# Changing an antibody Fv against a Big-1 domain: what each mutation does at the interface

The target is a Big-1 domain-containing protein from Caldilineaceae.

Target sequence: MERVNEQSTAYVTATFRDKTGTAATPTAISYRIDDVATGQEIRDDTAITPAASTVEITLTPADNAMVSATRPIEVHALTVTATYGDADAVRGVYLFEVANLMAVA

Starting antibody Fv, each chain numbered sequentially from its first residue: VH: EVQLVESGGGLVQPGGSLRLSCATSGYTFSDYYMHWMRQAPGKGLEWVAGIDPDDGSTSYADSVKGRFTISVDKSKNTLYLQMNSLRAEDTAVYYCARAVDFFSPNYPGPFDVWGQGTLVTVSS VL: DIQMTQSPSSLSASVGDRVTITCRASQDIRVTLNWYQQKPGKAPKLLIYYARFLESGVPSRFSGSGSGTDYTLTISSLQPEDFATYYCQQSYSTPYTFGAGTKVEIK

This is the structural model for those sequences.
Amino acid sequence: MERVNEQSTAYVTATFRDKTGTAATPTAISYRIDDVATGQEIRDDTAITPAASTVEITLTPADNAMVSATRPIEVHALTVTATYGDADAVRGVYLFEVANLMAVA
Amino acid sequence: EVQLVESGGGLVQPGGSLRLSCATSGYTFSDYYMHWMRQAPGKGLEWVAGIDPDDGSTSYADSVKGRFTISVDKSKNTLYLQMNSLRAEDTAVYYCARAVDFFSPNYPGPFDVWGQGTLVTVSS
Amino acid sequence: DIQMTQSPSSLSASVGDRVTITCRASQDIRVTLNWYQQKPGKAPKLLIYYARFLESGVPSRFSGSGSGTDYTLTISSLQPEDFATYYCQQSYSTPYTFGAGTKVEIK
């Protein structure tokens, strides 16, 4: 499982394919970030425009903020949703750890 | 539509051998880890073996190491389980399944698609 | 190896009941905990992955929670089609291991 330091920048590349495994451009792409243990939202659904068959998602320092002031590590989920026309939606979940570098009160 | 279809099960004597096949369709075979699970009659699920079809790396449960070999034929989109030196405790329904790989680098994903299973009976 | 302790081993419940099944890992599995439903004579079906994410097509009455070593599957209002055996499974490290299962029966 990938680990990032709290309040740092990280990058995730997402590649989209149709059912035959061929690169396909979604009609829409969005992503969100949540703390898995609590379900707390860190980032609400955010569109990626323009859609492409490969996109790079920047996780900002705010995206890598920890929910807990005291836990040394949290697992956050990046959820990417892509739609292909009206009925076809694909969801992928990327788990990553966020480490508390500065748990100083 | 993603489909996984197991075949090759049957009755075999202890010490015998059997080869299971899992024919896959509807997705890019090399993009997903492939696994075998088994379930003895009236019992729970047990992971048996896994393979990365891309680089051929394998893993096995201790109960089958040295006796079972997981392999793939990428040209046929087919997963195999060669079972040698079979024992009565290997009697089970064998399922193939793919593990979801959501992102690169690969992360352990759930077994999102399973085949219907094939019965292996090891009995005198 | 990571041991998965699932409880209860069986339960009886009525349609409409809230059902809770627990799963404990012998070590921290970093939320890589999946839940499966299996009906007699059928292959397992994925319900929930990474502790809390609902698989496509699974009714919203199913939910998951937990972190670290302790995980829970909840069925908020049991339906007739939910009578089945449920398994937790960790995908943190090989050998990937399952709980022993929880059989949910009609009362």
């Amino acid at each position: 499982m990938e680990r990032v330091n709290e309040q740092s920048t990280a990058y995730v590349t997402a590649t989209f394919r149709d059912k035959t495994g061929t690169a396909a451009t979604p009609t829409a792409i969005s992503y969100r970030i949540d703390d898995v243990a609590t379900g707390q939202e860190i980032r609400d659904d955010t569109a990626i425009t323009p859609a492409a068959s490969t996109v790079e998602i920047t996780l900002t320092p705010a995206d890598n903020a920890m929910v807990s002031a005291t836990r040394p590590i949290e697992v956050h989920a990046l959820t990417v949703t892509a739609t292909y026309g009206d009925a076809d939606a694909v969801r992928g979940v990327y788990l990553f750890e966020v480490a508390n570098l500065m748990a100083v009160a | 539509e993603v489909q996984l279809v197991e075949s090759g099960g049957g009755l075999v004597q202890p010490g015998g051998s059997l080869r299971l096949s899992c024919a896959t369709s509807g997705y890019t075979f090399s993009d997903y880890y492939m696994h075998w699970m088994r379930q003895a009659p009236g019992k729970g699920l047990e992971w048996v073996a896994g393979i990365d079809p891309d680089d051929g790396s394998t893993s096995y449960a201790d109960s089958v190491k040295g006796r079972f070999t997981i392999s793939v034929d990428k040209s046929k989109n087919t997963l195999y389980l060669q079972m040698n030196s079979l024992r009565a405790e290997d009697t089970a329904v064998y399922y193939c399944a793919r593990a979801v790989d959501f992102f690169s680098p690969n992360y352990p994903g759930p077994f999102d698609v399973w085949g219907q299973g094939t019965l292996v009976t090891v009995s005198s | 190896d990571i041991q998965m302790t699932q409880s209860p081993s069986s339960l009886s419940a009525s349609v409409g009941d809230r059902v809770t099944i627990t799963c404990r890992a012998s070590q921290d599995i970093r939320v890589t905990l999946n839940w499966y439903q299996q009906k007699p004579g059928k292959a397992p079906k994925l319900l929930i992955y990474y502790a809390r994410f609902l698989e496509s097509g699974v009714p919203s009455r199913f939910s998951g929670s937990g972190s670290g070593t302790d995980y829970t599957l909840t069925i908020s209002s049991l339906q007739p089609e939910d009578f089945a055996t449920y398994y937790c499974q960790q995908s943190y490290s090989t050998p990937y291991t399952f709980g022993a299962g929880t059989k949910v029966e009609i009362k």

Structures and effects alike are computed with a structure prediction model, and no experiment has confirmed any of them.

## Light Tyr50Lys + light Arg52Lys

This double mutant is a far poorer predicted binder than the starting design, which therefore stays the template (the best design so far). Both residues sit in CDR-L2. In the template, light Tyr50 lies against target Val93 and Leu95, while the light Arg52 side chain hydrogen-bonds to the backbone of target Val36 and also touches that residue. The mutant has no reliably placed interface, so its new contacts can't be read. A likely problem is that Lys50 puts a charge where an aromatic ring covered two hydrophobic residues, but the pair was only tried together.

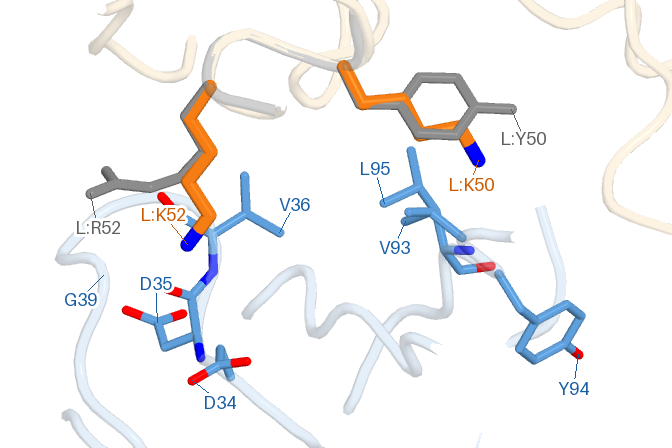
Light Tyr50Lys and Arg52Lys, old side chains gray, new ones orange and target residues blue, including Val36, Val93 and Leu95; the mutant is laid onto the template's pose. These views use one predicted model apiece and draw its polar contacts as dashes; the text follows the consensus of the predictions, so the two can differ.

## Heavy Phe102Ile + light Arg30Lys + light Val31Ala + light Ala51Thr

Together these four changes are predicted to improve binding, and all of them carry forward into the new template. In CDR-H3, heavy Phe102 contacts target Gly92 and Val93; Ile102 only grazes Val90. In CDR-L1, Lys30 keeps the salt bridge to target Glu97 despite target Arg3 nearby, and trades Val75 for Glu97 as a packing partner while staying on Met1. Ala31 gives up Leu95 but keeps Val36 and Val75. In CDR-L2, Thr51 gains a contact with Val36 that Ala51 lacked.

Elsewhere, the heavy Tyr107 side chain now hydrogen-bonds to the Met1 backbone and light Arg52 reaches Gly39. Against that, heavy Asp31 loses its salt bridge with Arg17, heavy Thr28 its hydrogen bond to Thr20, and heavy Phe103 its contact with Val93. With gains and losses this mixed, the contacts don't say which change helps.

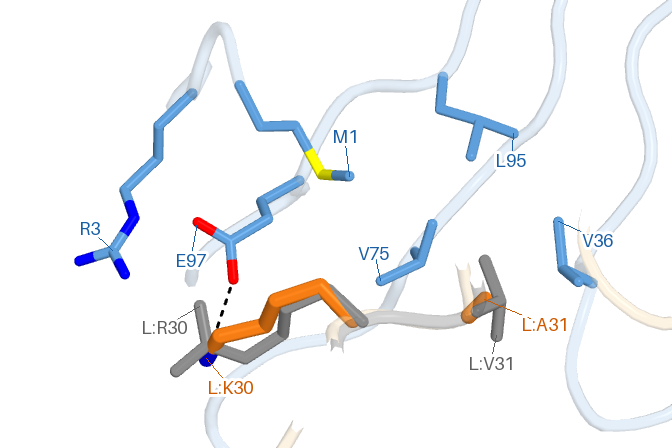
Light Arg30Lys and Val31Ala, with target Met1, Arg3, Val36, Val75, Leu95 and Glu97.

## Heavy Asn106Asp + light Arg52Trp

Predicted affinity decreases sharply with this pair, and the template is unchanged. Heavy Asn106, in CDR-H3, makes only slight contact with target Glu2. Light Arg52 does more: its side chain hydrogen-bonds to the backbone of Val36 and Ala37 and rests on Val36 and Gly39. Neither new residue has a dependable position in the model. Trp can't supply Arg's positive charge or its several hydrogen bonds, which probably matters here, though the Asp106 change may contribute too.

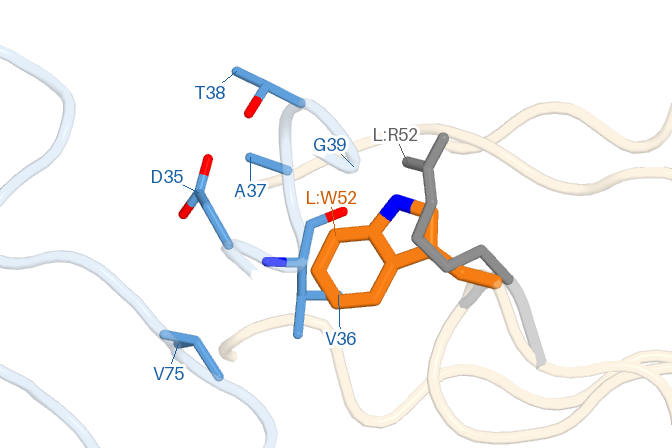
Light Arg52Trp near target Val36, Ala37 and Gly39, with the mutant laid onto the template's pose.

## Heavy Tyr107Ile + light Lys30Phe

This mutant is a poorer predicted binder, so neither change is kept. In the template, heavy Tyr107 touches target Met1 and its side chain hydrogen-bonds to that residue's backbone; Ile107 contacts Tyr94 instead. Light Phe30 still touches Met1 and Glu97 and adds Val75, but the salt bridge to Glu97 is gone. Heavy Asp31 regains its salt bridge with Arg17, which evidently isn't enough. An uncharged ring can't pair with Glu97, a plausible part of the cost, although the two changes aren't separated.

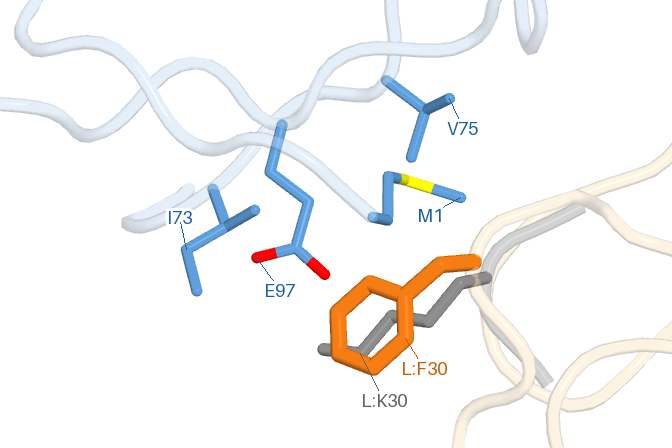
Light Lys30Phe, with target Met1, Ile73, Val75 and Glu97.

## Light Lys30Arg

On its own, this change is predicted to leave binding about the same, and the template keeps Lys30. Arg30 retains the salt bridge with target Glu97 and the unfavorable closeness to target Arg3. It swaps the contact with Met1 for one with Val75, and heavy Asp31 again pairs with Arg17. The simplest reading is that position 30 needs a positive charge, and either residue provides it.

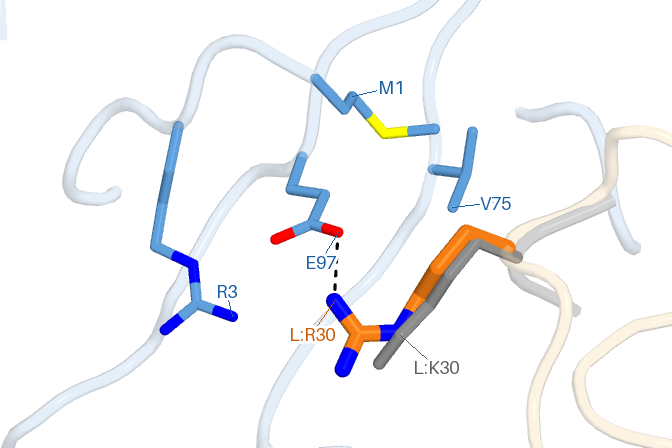
Light Lys30Arg, with target Met1, Arg3, Val75 and Glu97.

## Heavy Phe103Gln

This CDR-H3 mutant is computed to be roughly neutral, and the template stays as it is. That may look odd for the loss of an aromatic ring, but in this template heavy Phe103 contacts only target Gly92. Gln103 has just a faint contact with Thr15. With so little buried against the ring, there is probably little to lose. The result belongs to this pose, and the position is worth watching if the pose changes.

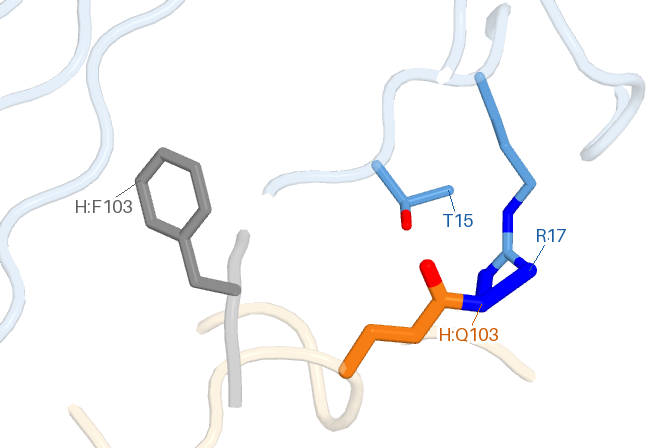
Heavy Phe103Gln, with target Thr15 and Arg17; the old binder is laid onto the new pose.

## Light Tyr50Arg + light Leu54Phe

This CDR-L2 pair is expected to hurt binding badly, and the template holds. Light Tyr50 again covers target Val93 and Leu95. Light Leu54 contributes through its own backbone, which hydrogen-bonds to target Arg91, so its side chain isn't the contact. The mutant's interface can't be placed with confidence. As with Lys50 earlier, a charged residue replaces the ring facing two hydrophobic side chains, the likelier source of trouble, but Leu54Phe can't be cleared.

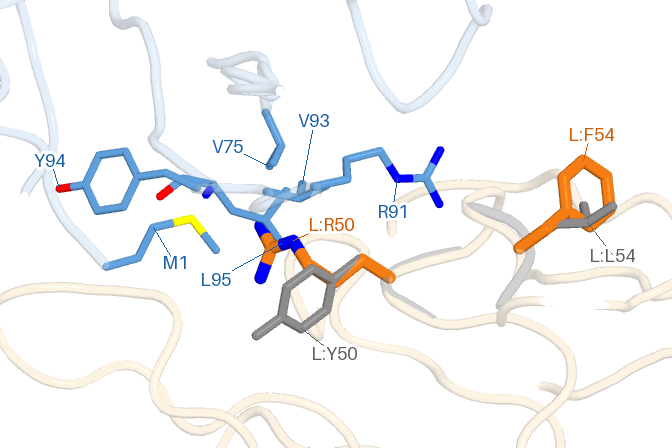
Light Tyr50Arg and Leu54Phe, with target Arg91, Val93 and Leu95 among the residues drawn; the mutant is laid onto the template's pose.

## Heavy Gly26Ala + heavy Asp31Asn

The pair is a better predicted binder, and both changes join the template. Heavy position 26, in CDR-H1, has no steady target contact before or after. Asp31 has none in the template either, whereas the Asn31 side chain hydrogen-bonds to the backbone of target Arg17 and touches Arg17 and Val90.

The whole pose also shifts. Heavy Asp54 forms a salt bridge with Arg17, heavy Val100 meets Arg91, and heavy Ile102 and target Thr15 hydrogen-bond backbone to backbone. Light Ala31 loses Val75 and light Phe53 loses Val93. Asn's neutral, polar side chain seems suited to the new spot, but the shift and the paired change keep the credit shared.

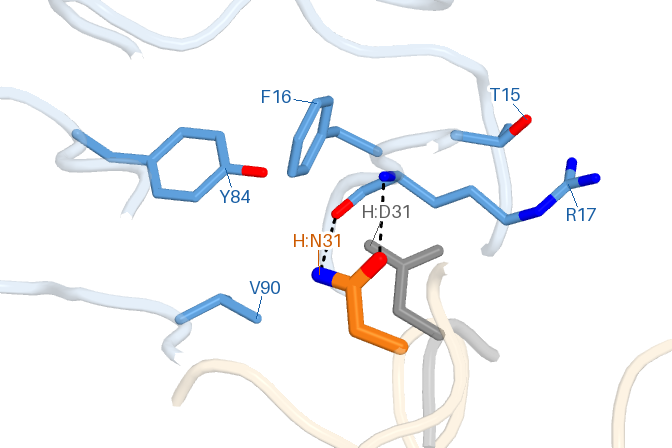
Heavy Asp31Asn, with target Thr15, Phe16, Arg17, Tyr84 and Val90; the old binder is laid onto the new pose.

## Heavy Tyr107Phe

Removing this one hydroxyl is predicted to improve binding, and Phe107 enters the template. In the shifted pose, heavy Tyr107 lies against target Met1 and Leu95 and no longer shows its earlier hydrogen bond. Phe107 keeps both contacts and adds Tyr94. A less polar ring probably suits these largely hydrophobic surroundings better. Because nothing else was changed, the gain belongs to this substitution.

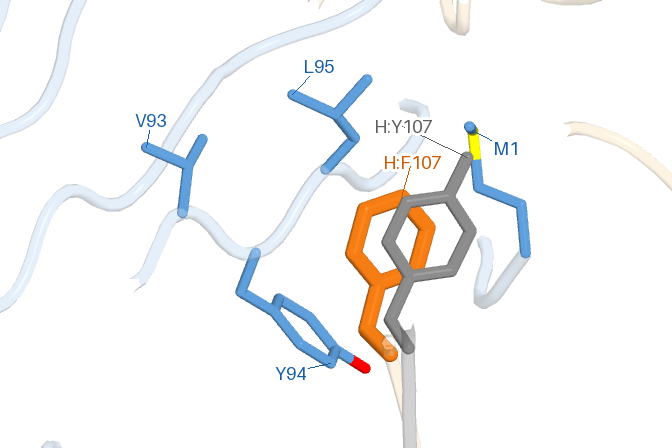
Heavy Tyr107Phe, with target Met1, Val93, Tyr94 and Leu95.

## Heavy Phe103Met + heavy Phe107Trp

Both changes fall in CDR-H3, and together they are computed to be strongly unfavorable; the template remains. Here heavy Phe103 is well buried, touching target Val12, Ala14, Val80, Gly92, Val93 and Tyr94. Met103 loses Gly92 and Val93 while gaining Leu78. Trp107 keeps Met1 but drops Tyr94 and Leu95, and heavy Ile102 picks up Gly92. Trp may simply be too large for the place Phe107 fills, though the Met103 change could account for as much.

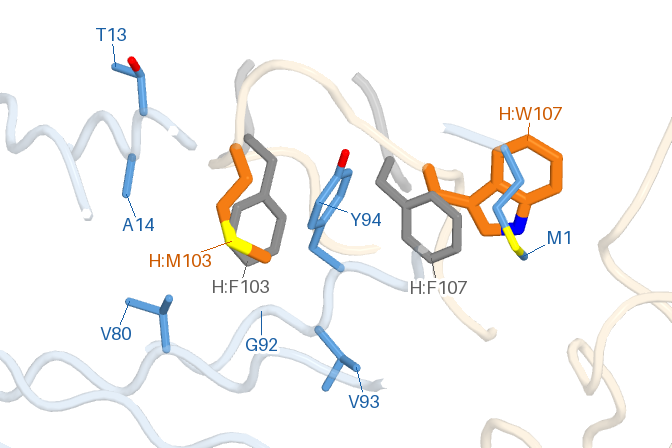
Heavy Phe103Met and Phe107Trp, with target Met1, Ala14, Val80, Gly92, Val93 and Tyr94 among the residues drawn.

## Heavy Ile102Tyr + light Phe53Leu

Predicted affinity decreases by a large margin, so the template keeps both original residues. Heavy Ile102 touches target Val90, and its backbone hydrogen-bonds to that of Thr15. Light Phe53, in CDR-L2, lies on Val36 and Ala77. In the mutant neither site is modelled reliably. Tyr is bulkier and more polar than Ile, which may suit the place beside Val90 poorly, but Phe53Leu remains a possible cause.

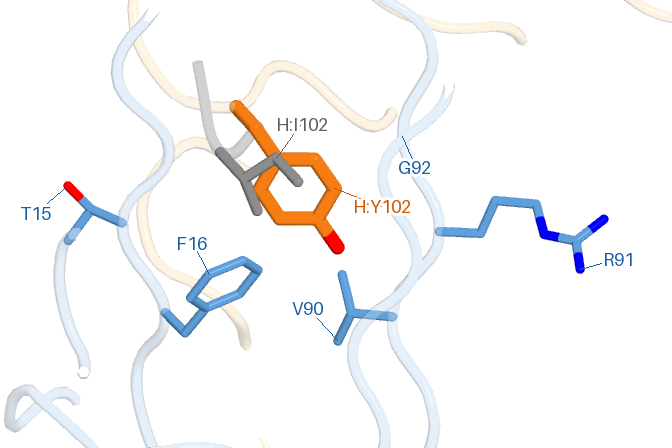
Heavy Ile102Tyr, with target Thr15, Phe16, Val90, Arg91 and Gly92; the mutant is laid onto the template's pose.

## Heavy Asn31Gly + heavy Tyr33Ala + heavy Asp54Ser + heavy Phe107Lys

This quadruple mutant is a poorer predicted binder, and none of it is carried on. Gly31 loses the hydrogen bond to the backbone of target Arg17 and leaves only a trace of contact. Ser54, in CDR-H2, loses the salt bridge to Arg17. Lys107 gives up Met1 and Leu95, with weak contacts to Glu2 and Tyr94. Position 33 never touches the target. Heavy Ile102 also loses Val90, and heavy Pro105 loses Glu2 and Tyr94. Uncharged Ser can't pair with Arg17, one likely cost among several that can't be ranked.

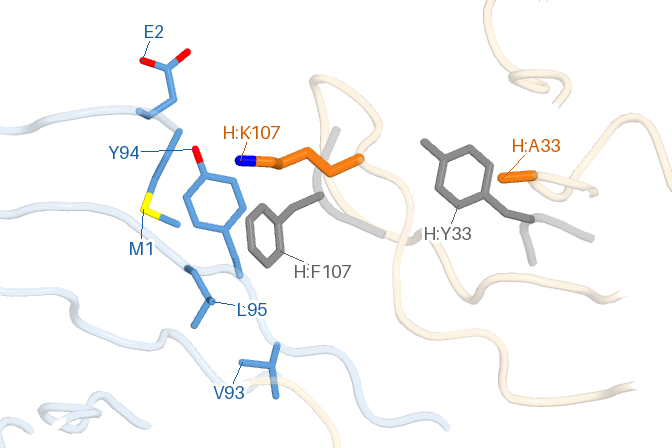
Heavy Phe107Lys and Tyr33Ala, with target Met1, Glu2, Val93, Tyr94 and Leu95.

## Heavy Phe103Ile

This single change is predicted to impair binding severely, and Phe103 stays in the template. Ile103 holds on to target Val80, Val93 and Tyr94 but loses Val12, Ala14 and Gly92. Heavy Phe107 also loses Met1, while heavy Ile102 gains Gly92. Ile is hydrophobic too, so the missing size and aromatic ring are the probable issue. The earlier Gln103 result came from a pose where Phe103 had almost no partners, so the two don't conflict.

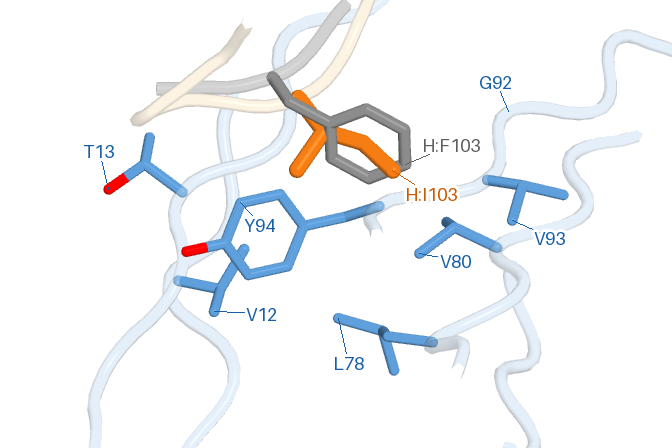
Heavy Phe103Ile, with target Val12, Val80, Gly92, Val93 and Tyr94 among the residues drawn.

## Heavy Asp54Asn + heavy Ile102Phe + heavy Ser104Lys + heavy Phe107Tyr

These four changes together make a far poorer predicted binder, and the template is kept. Asn54 loses the salt bridge with target Arg17. Phe102 keeps the backbone pairing with Thr15 and actually adds Phe16, Arg91 and Gly92. Lys104 loses its backbone-to-backbone hydrogen bond with Thr13, Tyr107 retains only Met1, and heavy Pro105 loses Glu2 and Tyr94. Asn lacks the charge to pair with Arg17, which probably contributes. More contacts at position 102 don't rescue the whole.

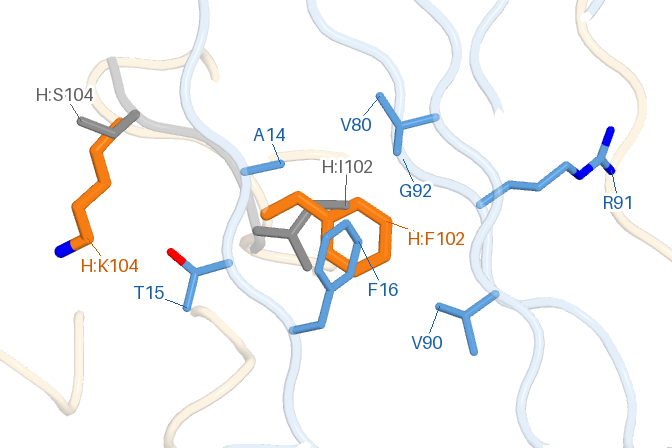
Heavy Ile102Phe and Ser104Lys, with target Ala14, Thr15, Phe16, Val80, Val90, Arg91 and Gly92.

## Light Leu33Val

Predicted binding is essentially unchanged, and the template keeps Leu33. This CDR-L1 residue has no steady target contact, and neither does Val33. Swapping one hydrophobic side chain for a slightly smaller one away from the interface would be expected to matter little.

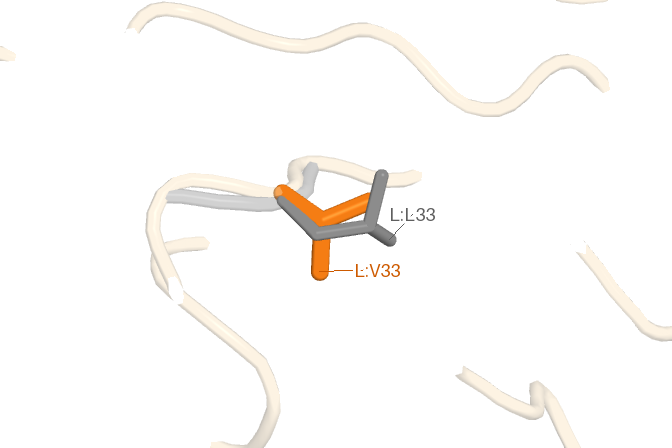
Light Leu33Val, with no target residue close enough to be drawn.

## Heavy Ser30Ile + heavy Asn31Tyr + heavy Phe107Gly + light Tyr49Leu

This combination is expected to hurt binding, so the template stands. Ile30 loses the contact Ser30 makes with target Arg17. Tyr31 touches Arg17 and Gly21 but no longer hydrogen-bonds to the Arg17 backbone. Gly107 has no side chain to cover Met1, Tyr94 and Leu95, a likely loss. Light Leu49, a framework position, still meets Val93. Heavy Ile102 gains Gly92, light Phe53 gains Val93 and the light Leu54 backbone bonds to Arg91 again, while heavy Pro105 loses Glu2. The gains don't compensate, and the blame can't be divided.

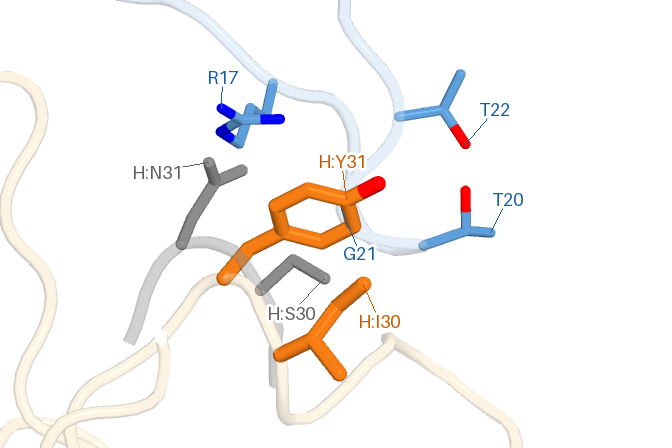
Heavy Asn31Tyr and Ser30Ile, with target Arg17, Thr20, Gly21 and Thr22; the old binder is laid onto the new pose.

## The final design

The best design is the Tyr107Phe mutant, a far better predicted binder than the start. It carries heavy Gly26Ala, Asp31Asn, Phe102Ile and Tyr107Phe, plus light Arg30Lys, Val31Ala and Ala51Thr.

Final sequence: VH: EVQLVESGGGLVQPGGSLRLSCATSAYTFSNYYMHWMRQAPGKGLEWVAGIDPDDGSTSYADSVKGRFTISVDKSKNTLYLQMNSLRAEDTAVYYCARAVDIFSPNFPGPFDVWGQGTLVTVSS VL: DIQMTQSPSSLSASVGDRVTITCRASQDIKATLNWYQQKPGKAPKLLIYYTRFLESGVPSRFSGSGSGTDYTLTISSLQPEDFATYYCQQSYSTPYTFGAGTKVEIK

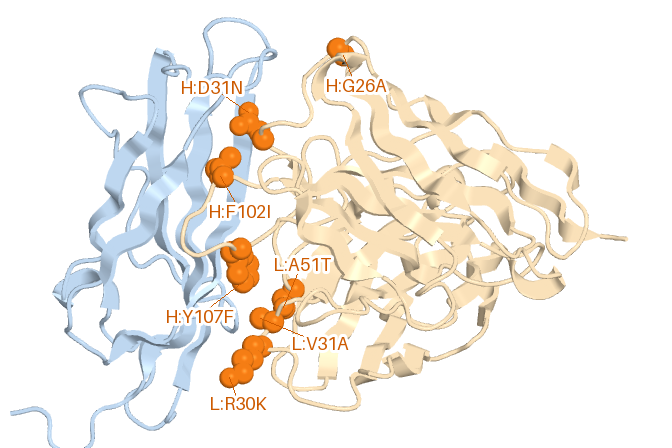
The whole final complex, target pale blue and binder pale orange, with the side chains that differ from the start as orange spheres.

## What this target wants from a binder

The predictions favor an aromatic, hydrophobic center in CDR-H3. Phe103 is the clearest case: once buried among target Val12, Ala14, Val80, Gly92, Val93 and Tyr94, it doesn't tolerate Ile. Phe107 beats Tyr in a direct comparison beside Met1, Tyr94 and Leu95; Trp, Lys and Gly appear only in losing combinations. Ile102 arrived in a winning group, and Tyr or Phe there only in losing ones, so its preference is tentative.

Around target Arg17, the predictions favor heavy Asn31 for a hydrogen bond and heavy Asp54 for a salt bridge, though every test of either came in company.

On the light chain, position 30 wants a positive charge facing target Glu97: Lys and Arg are equivalent, and Phe appears only in a losing pair. Keep Tyr50 over Val93 and Leu95 and avoid Lys or Arg there. Keep Arg52 at the Val36 to Gly39 loop, since Lys and Trp both accompany large predicted losses. These light-chain warnings rest on paired changes, so they are strong hints, not isolated effects. Light position 33, away from the target, is free to vary at least between Leu and Val.